# Designing a minibinder against a Eubacteriales helix-turn-helix protein

The target is a DNA-binding helix-turn-helix protein from Eubacteriales, and the sequence used here may be a single domain of it. The binder is a helical miniprotein of 92 residues.

Target sequence: MVREKYKSFYARKKKQSAERAYIMEKQKKTWNKIIGENIRRLRISHNETQAELGESIGYGSTTIANYESGERLPDLITAYAIAQRYHVEMEKLMEEDFTNREYKEN

Starting binder: MNKELMKKVVEELKENKEYKEKQKKLEGKGQGNEPLYILLEAVEHVKSEEDIDEFEKIALEAVKKEYGNPSEDLLEAIKILLKTFKEEFKKQ

The two are predicted to dock like this:
Amino acid sequence: MVREKYKSFYARKKKQSAERAYIMEKQKKTWNKIIGENIRRLRISHNETQAELGESIGYGSTTIANYESGERLPDLITAYAIAQRYHVEMEKLMEEDFTNREYKEN
Amino acid sequence: MNKELMKKVVEELKENKEYKEKQKKLEGKGQGNEPLYILLEAVEHVKSEEDIDEFEKIALEAVKKEYGNPSEDLLEAIKILLKTFKEEFKKQ
């Protein structure tokens, strides 16, 4: 269910490029929210501050805060590093409800 | 989502010197997160090897429209990413 609302985007190969760009931007906002929430919950569950996570991967706490709020998406190498730090597979960062199932008290 | 495909593509890209050089330049231009969006959409929606070329065309058009004048480093990073994706897709 999580990904079903995105599937129609590319099924229509003849759609105009402007319409495709609009749909892609809406999906970006969804990705930012999912990944940011998962990063935040993983960090909190490991008892780390945003500054501690940032230091471990070469960024400041403001950058981590922007990832967690969904303001900004990490690049793919950075996302991989965050997943490795918390011992999860990278695709788990992209799963809606991943951290809710494992961290009920958050 | 095709979890193994995404993992293998990212593992190849983090070892790709040309990709890493482009990624560093993209950070300085505020374009560094775009390749992850494209990978996520590719993993979600590409169903056959034939679709990869059409997906690339769509992705490049969308990026040009969104940024108006995207850097050549971004366009090249996207091409490296989708070439890697195609190579890993074939191993499936």
């Amino acid at each position: 269910m999580v990904r079903e609302k995105y599937k129609s985007f590319y099924a229509r190969k003849k759609k105009q490029s402007a319409e495709r760009a609009y749909i892609m931007e809406k999906q970006k906002k969804t990705w930012n929210k999912i990944i940011g929430e998962n990063i935040r919950r993983l960090r909190i569950s490991h008892n780390e501050t945003q500054a501690e996570l940032g230091e471990s991967i070469g960024y400041g706490s403001t950058t981590i805060a922007n990832y967690e709020s969904g303001e900004r998406l990490p690049d793919l190498i950075t996302a991989y590093a965050i997943a490795q730090r918390y011992h999860v597979e990278m695709e788990k960062l992209m799963e809606e409800d991943f951290t809710n199932r494992e961290y009920k008290e958050n | 989502m095709n979890k193994e495909l995404m993992k293998k593509v990212v593992e190849e890209l983090k070892e790709n010197k040309e990709y890493k050089e482009k990624q560093k330049k993209l950070e300085g231009k505020g374009q560094g997160n775009e390749p992850l969006y494209i990978l996520l959409e590719a993993v979600e929606h590409v169903k056959s090897e034939e679709d990869i070329d059409e997906f690339e065309k769509i992705a490049l058009e969308a990026v040009k429209k969104e940024y108006g004048n995207p850097s050549e480093d971004l366009l090249e990073a996207i091409k490296i990413l989708l070439k890697t994706f195609k190579e890993e897709f074939k191993k499936q």

The site is mostly helical. On the target it includes a stretch carrying M24, K28, W31 and N32, a loop from R72 to D75, the helix holding L76 and Y80, and the region from E89 to M94. Nonpolar side chains there lie among charged ones.

All structures and binding outcomes here are computed predictions, with no measurements behind them. Each variant makes one swap in the best design so far and is compared with that design.

## 1. E61K

The model suggests that E61K leaves affinity for the target about where it was. The binder's E61, in helix 4, has no steady contact with the target, and lysine only grazes the target's S17. Reversing the charge probably matters little this far toward the edge of the interface. The starting design remains the best so far.

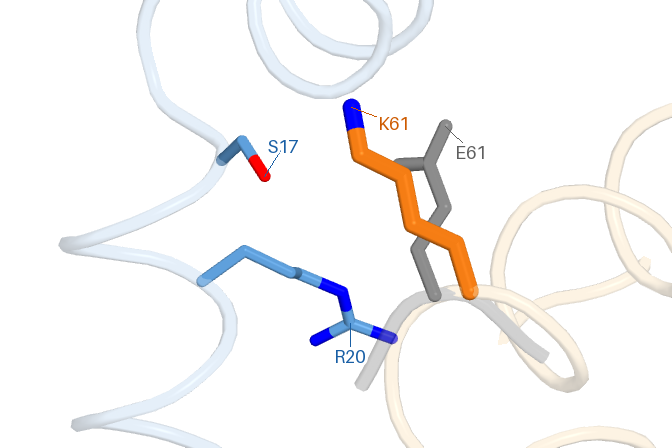
The E61K swap near target residues S17 and R20, with the old side chain in gray, the new one in orange and the target's residues in blue. Only one of the repeated predictions is pictured each time, with dashes for its possible hydrogen bonds; only those that persist from model to model count as bonds in the text.

## 2. E41K

E41K is predicted to be unfavorable for binding. In binder helix 3, E41 lightly brushes the target's Q27 and W31. Lysine hydrogen bonds to that glutamine and packs against the tryptophan, and the binder shifts its pose. The added contacts do not explain the decline, though the shift may cost more than they supply. E41 stays.

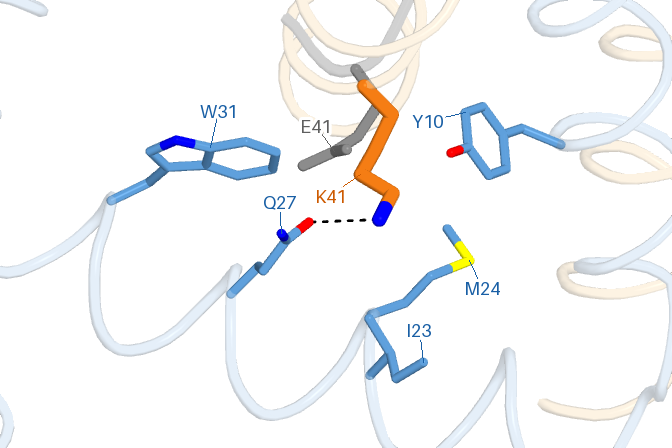
The E41K swap, with target residues including M24, Q27 and W31.

## 3. L36V

Introducing L36V into the binder lowers its predicted affinity. L36, in helix 3, rests on a nonpolar patch formed by the target's L73, L76 and M94. Valine keeps both leucines and touches the target's D75, but no longer reaches M94. Elsewhere, binder L39 takes up contact with target L76 while binder Y19 gives it up. The shorter side chain probably fills the patch less well, and the swap is dropped.

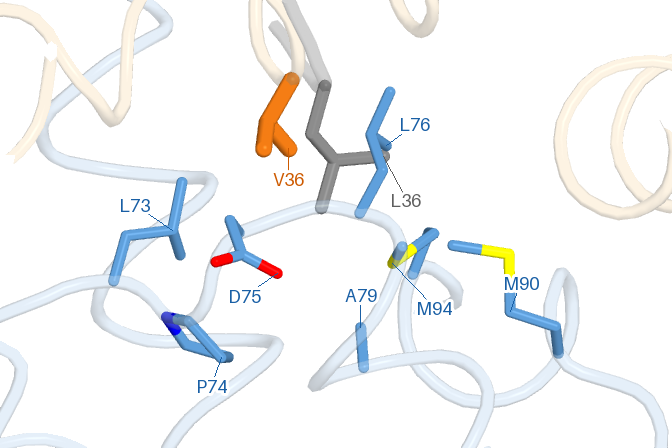
The L36V swap among target residues including L73, D75, L76 and M94.

## 4. Y37V

The computed binding outlook for Y37V is negative. Y37, also in binder helix 3, packs against the target's K28, N32 and L73 and hydrogen bonds to N32. Valine retains only K28. The pose shifts, and binder L39 comes to lie against target L76. Tyrosine offers both a broad ring and a polar tip, and this partly polar surface seems to reward them, although this swap cannot separate the two. Y37 is kept.

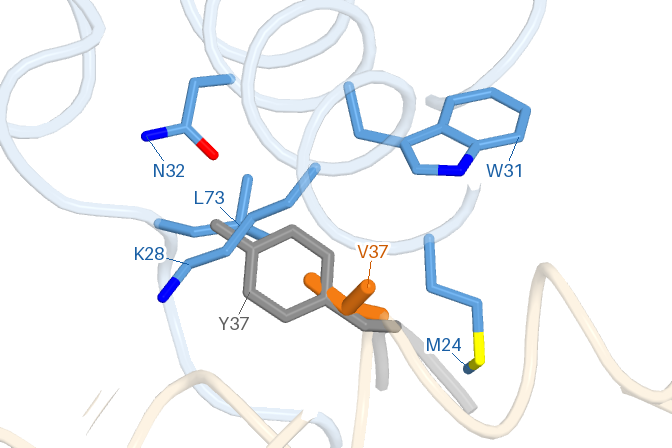
The Y37V swap, with target residues including K28, W31, N32 and L73.

## 5. L36F

L36F gives a better binder in the prediction. Where leucine meets the target's L73, L76 and M94, phenylalanine keeps L73 and L76, leaves M94, and reaches I35, A79 and M90. All of these are nonpolar, so the larger ring can bury greasy surface without stranding a polar group. Together with the valine result, this suggests a pocket with more room than leucine uses. The variant becomes the best design so far.

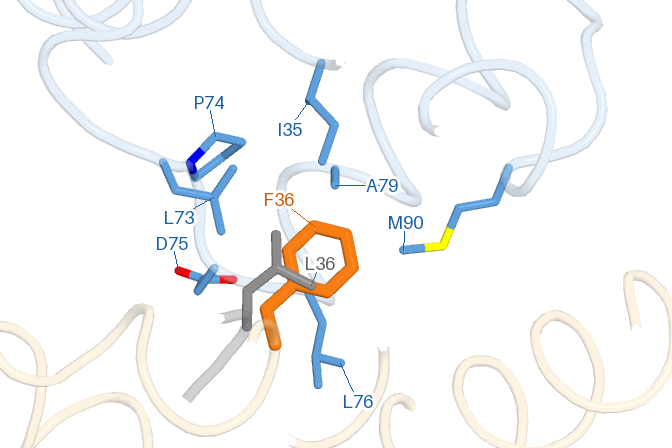
The L36F swap among target residues including I35, L73, L76, A79 and M90.

## 6. E27N

The model suggests that E27N raises affinity for the target. In the best design so far, E27 of binder helix 2 forms a salt bridge with the target's R72 but also sits close to its negatively charged D75. Asparagine gives up the salt bridge and hydrogen bonds to D75. Binder N33 also loses a hydrogen bond to the backbone of target L73.

Replacing a repelling charge with a short, neutral hydrogen bond donor appears to outweigh those losses. N27 is carried forward alongside F36.

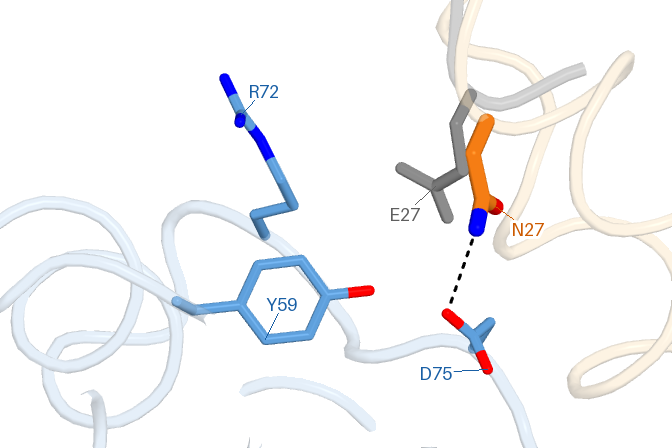
The E27N swap near target residues Y59, R72 and D75.

## 7. E11D

For binding to the target, E11D is computed to be unfavorable. E11, in binder helix 1, lies against the target's Y80, which the shorter aspartate hardly reaches. The pose shifts and salt bridges break elsewhere, between binder K7 and target E89 and between binder E66 and target K28. Since the charge is unchanged, the likely cause is lost reach, perhaps together with aspartate's poorer fit in helices. E11 stays.

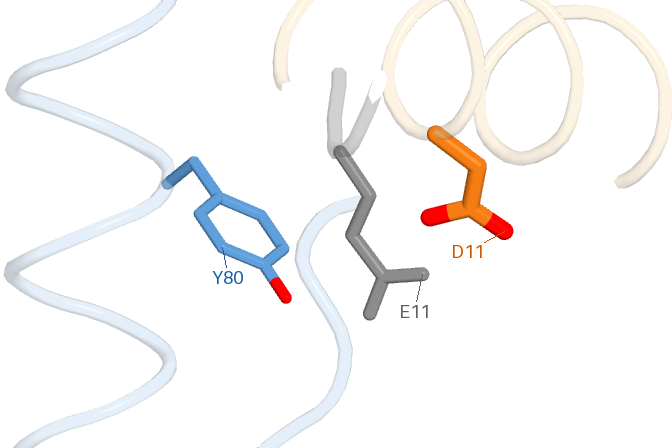
The E11D swap beside target residue Y80.

## 8. N27Q

Putting N27Q into the binder lowers its expected affinity. Asparagine hydrogen bonds to the target's D75, and glutamine keeps that bond while adding one to the target's Y59. Binder N33 regains its bond to the backbone of target L73, and binder L39 meets target L76. However, binder M1 leaves target M94, and binder Y19 leaves target L76.

The local hydrogen bonds do not account for the result. Glutamate and glutamine are both longer than asparagine and both fare worse, so a short side chain may let the surrounding surfaces fit better. N27 is retained.

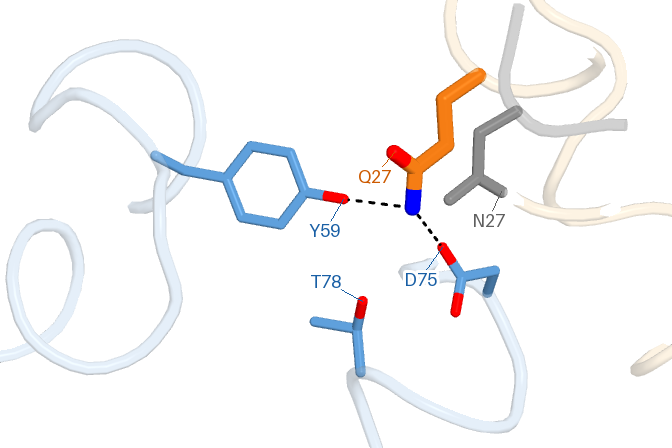
The N27Q swap near target residues Y59, D75 and T78.

## 9. H45R

The predicted binding outlook for H45R is neutral. In the best design so far, H45 of binder helix 3 makes no lasting contact with the target. Arginine just reaches the target's I23, a nonpolar residue that offers its charge no partner. So light a touch apparently adds little, and the swap is not adopted.

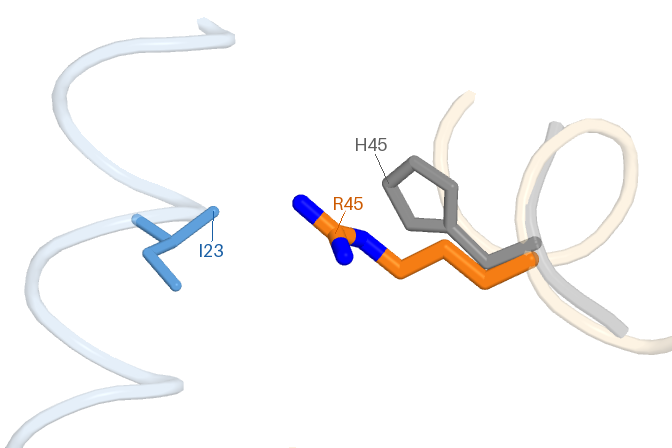
The H45R swap near target residue I23, with the old binder laid onto the new pose.

## 10. E66D

E66D brings essentially no change in modelled binding. E66, in binder helix 4, forms a salt bridge with the target's K28, whereas aspartate has no steady target contact. The bridge therefore seems dispensable, perhaps because water competes well for charges at the rim of an interface. With nothing gained, E66 remains.

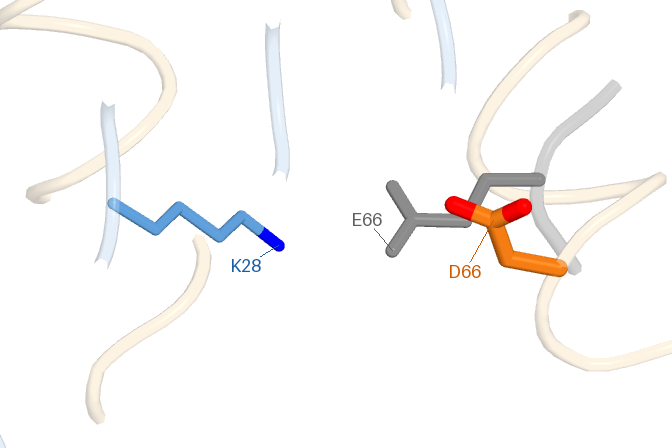
The E66D swap near target residue K28.

## 11. L39P

The model suggests that L39P leaves affinity far lower than before. L39, in binder helix 3, has no steady target contact in the best design so far, while proline packs against the target's L76. The pose shifts, bringing binder M6 onto target L76 and binder L13 and K14 onto target I77. Binder M1 loses the target's W31 and M94, and binder K3 loses the target's E91.

Proline lacks the backbone hydrogen that a helix needs, so it may distort the segment carrying the binder's F36, Y37 and L40. Leucine may also support the binder's own packing. The swap is discarded.

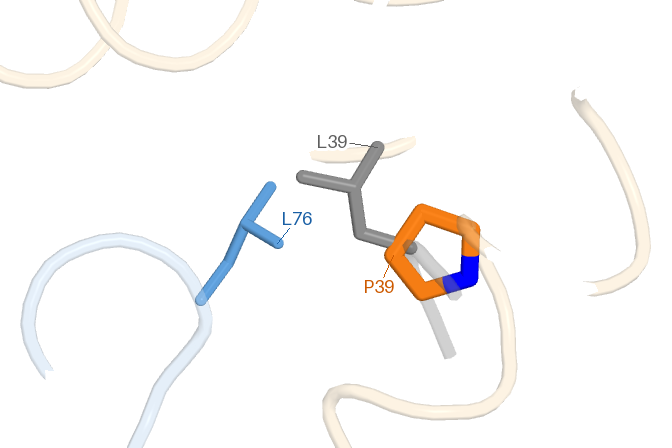
The L39P swap beside target residue L76, with the old binder laid onto the new pose.

## 12. K65R

K65R has no clear effect on predicted binding. K65, in binder helix 4, does not hold a contact with the target, and arginine merely skims the target's K14 and S17. Elsewhere, the backbone of binder G30 gains a hydrogen bond to target R72, with no evident benefit. This looks like another tolerant edge position, and the best design so far is unchanged.

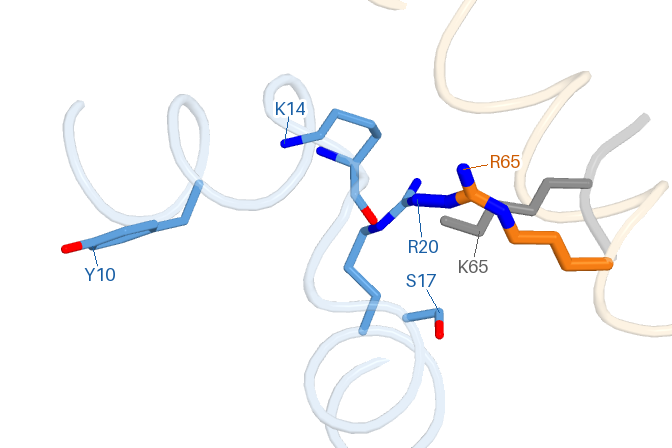
The K65R swap near target residues Y10, K14, S17 and R20.

## 13. G32L

Introducing G32L sharply lowers the binder's predicted affinity. G32 sits in the loop before binder helix 3 and only brushes the target's D75. Leucine presses against that aspartate, which loses its hydrogen bond with binder N27 and gains one with binder Q23. Target L76 picks up binder L39 but loses binder L13 and Y19.

A bulky nonpolar group is a poor neighbor for a carboxylate and may crowd this corner. The loop may also need a backbone shape that glycine adopts more easily than other residues. G32 is kept.

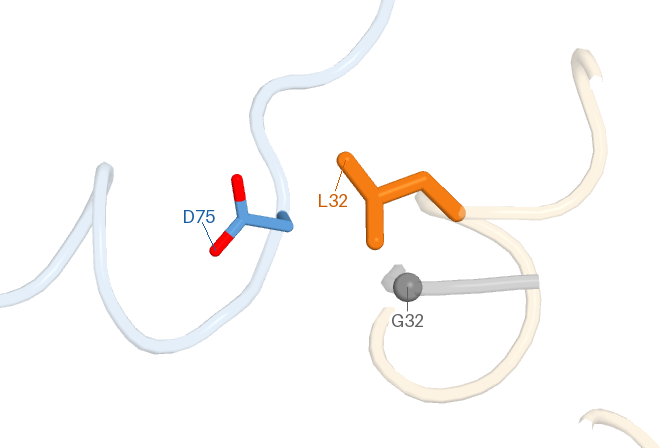
The G32L swap beside target residue D75.

## 14. F36M

For F36M, the computed binding outlook is negative. The binder's phenylalanine contacts the target's I35, L73, L76, A79 and M90. Methionine holds on to L73, L76 and M90 and adds M94, but misses I35 and A79. Leucine and valine miss those same residues, which suggests that a broad, rigid ring fills this pocket better than any of the nonaromatic side chains tried. F36 stays.

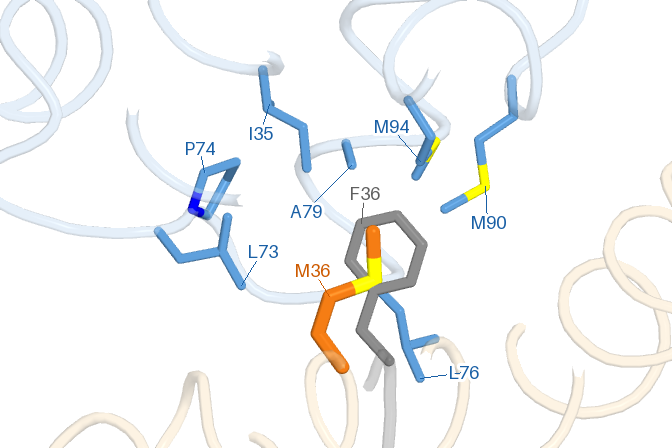
The F36M swap among target residues including I35, L73, L76, A79, M90 and M94.

## 15. K7T

K7T makes for a better binder, as modelled. K7, in binder helix 1, lies along the target's E89 and forms a salt bridge with it. Threonine instead hydrogen bonds to E89 and to the backbone of target M90, and packs against target Y80.

The binder's N-terminal contacts rearrange as well. Its M1 leaves the target's W31 and M94, and its K3 leaves the target's E91. The backbone of binder L5 gains a hydrogen bond to E91, while binder E4 settles against target E89 despite their like charges. Threonine's hydroxyl and methyl groups probably allow a closer fit than the long, flexible lysine does. T7 joins N27 and F36 in the best design so far.

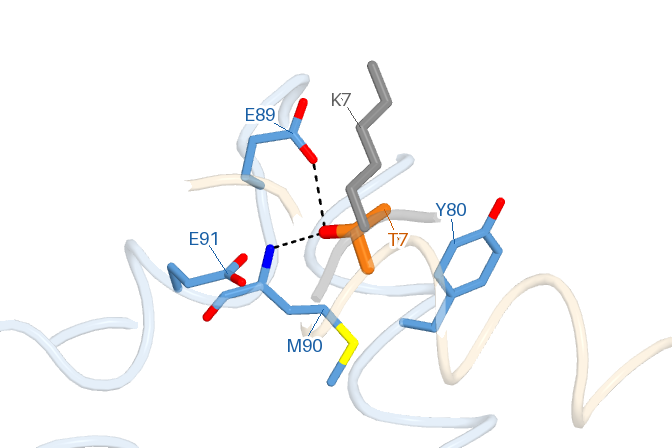
The K7T swap among target residues Y80, E89, M90 and E91.

## 16. L39K

The model suggests that L39K leaves affinity much lower than before. In the design carrying T7, binder L39 packs against the target's L76, and lysine makes no steady target contact in its place. The pose shifts, so that binder M6 meets target L76 and binder Y19 meets target I77. Binder E4 moves off target E89, and the backbone bond from binder L5 to target E91 is lost.

Lysine suits helices well, so helix breaking alone cannot explain both results at position 39. A shared explanation is that leucine's nonpolar bulk helps hold the binder in shape next to the target's greasy patch. L39 is retained.

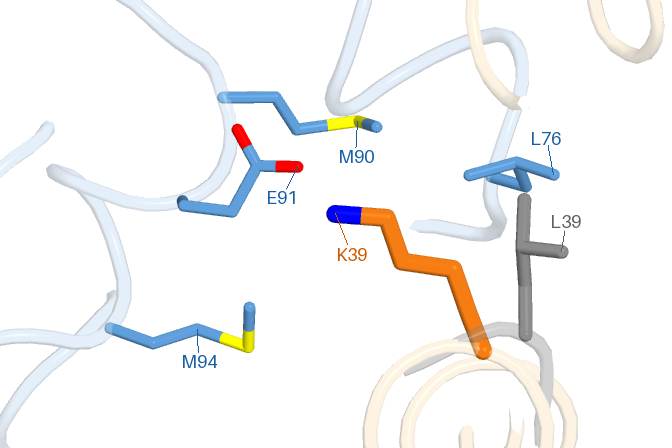
The L39K swap near target residues L76, M90, E91 and M94, with the old binder laid onto the new pose.

## 17. N2H

N2H is predicted to have little effect on binding. At the binder's N-terminal loop, asparagine and histidine alike make only glancing contact with the target's E91. Neither seems engaged enough to matter, and the swap is not taken up.

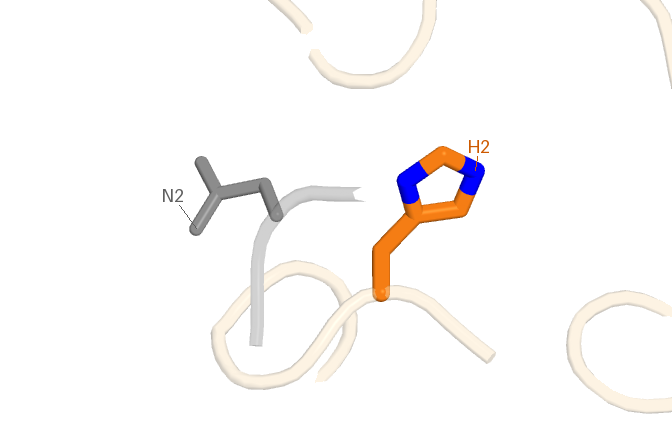
The N2H swap, with no target residue close enough to be drawn.

## The resulting design

The best design overall is the one from variant 15, carrying L36F, E27N and K7T. It is predicted to bind far better than the starting design, and its interface is modelled with confidence.

Final binder: MNKELMTKVVEELKENKEYKEKQKKLNGKGQGNEPFYILLEAVEHVKSEEDIDEFEKIALEAVKKEYGNPSEDLLEAIKILLKTFKEEFKKQ

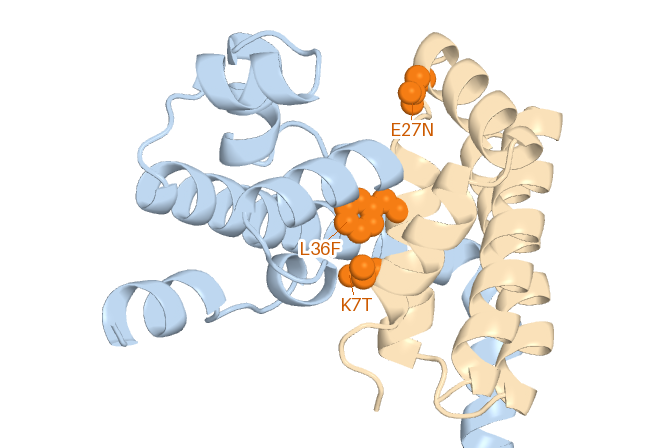
The whole final complex, with the target in pale blue, the binder in pale orange and the side chains that differ from the start as orange spheres.

## What this target wants from a binder

The predictions favor a well-filled nonpolar center, supplied largely by binder helix 3. Position 36 does best with phenylalanine, which reaches the target's I35, L73, P74, L76, A79 and M90. Position 37 prefers tyrosine to valine, combining packing with a hydrogen bond to target N32, and position 39 favors leucine beside target L76. Binder M6, V10, L40 and V43 extend the nonpolar contact in the final model, though no variant tests them.

Around that center, the predictions favor polar side chains of the right length. On the binder, these are threonine at 7 for the target's Y80, E89 and M90 backbone, glutamate at 11 to reach Y80, and asparagine at 27 for D75. Glycine is preferred at loop position 32, while the swaps tried at binder positions 2, 45, 61, 65 and 66 make little difference.

The modelled results argue against shrinking binder residues 11, 36 or 37, and against glutamate or glutamine at 27 or lysine at 41. The largest predicted losses come from leucine at 32 and proline or lysine at 39. An added hydrogen bond or salt bridge does not by itself signal a better design here, so each is best judged by what happens to the packing and pose around it.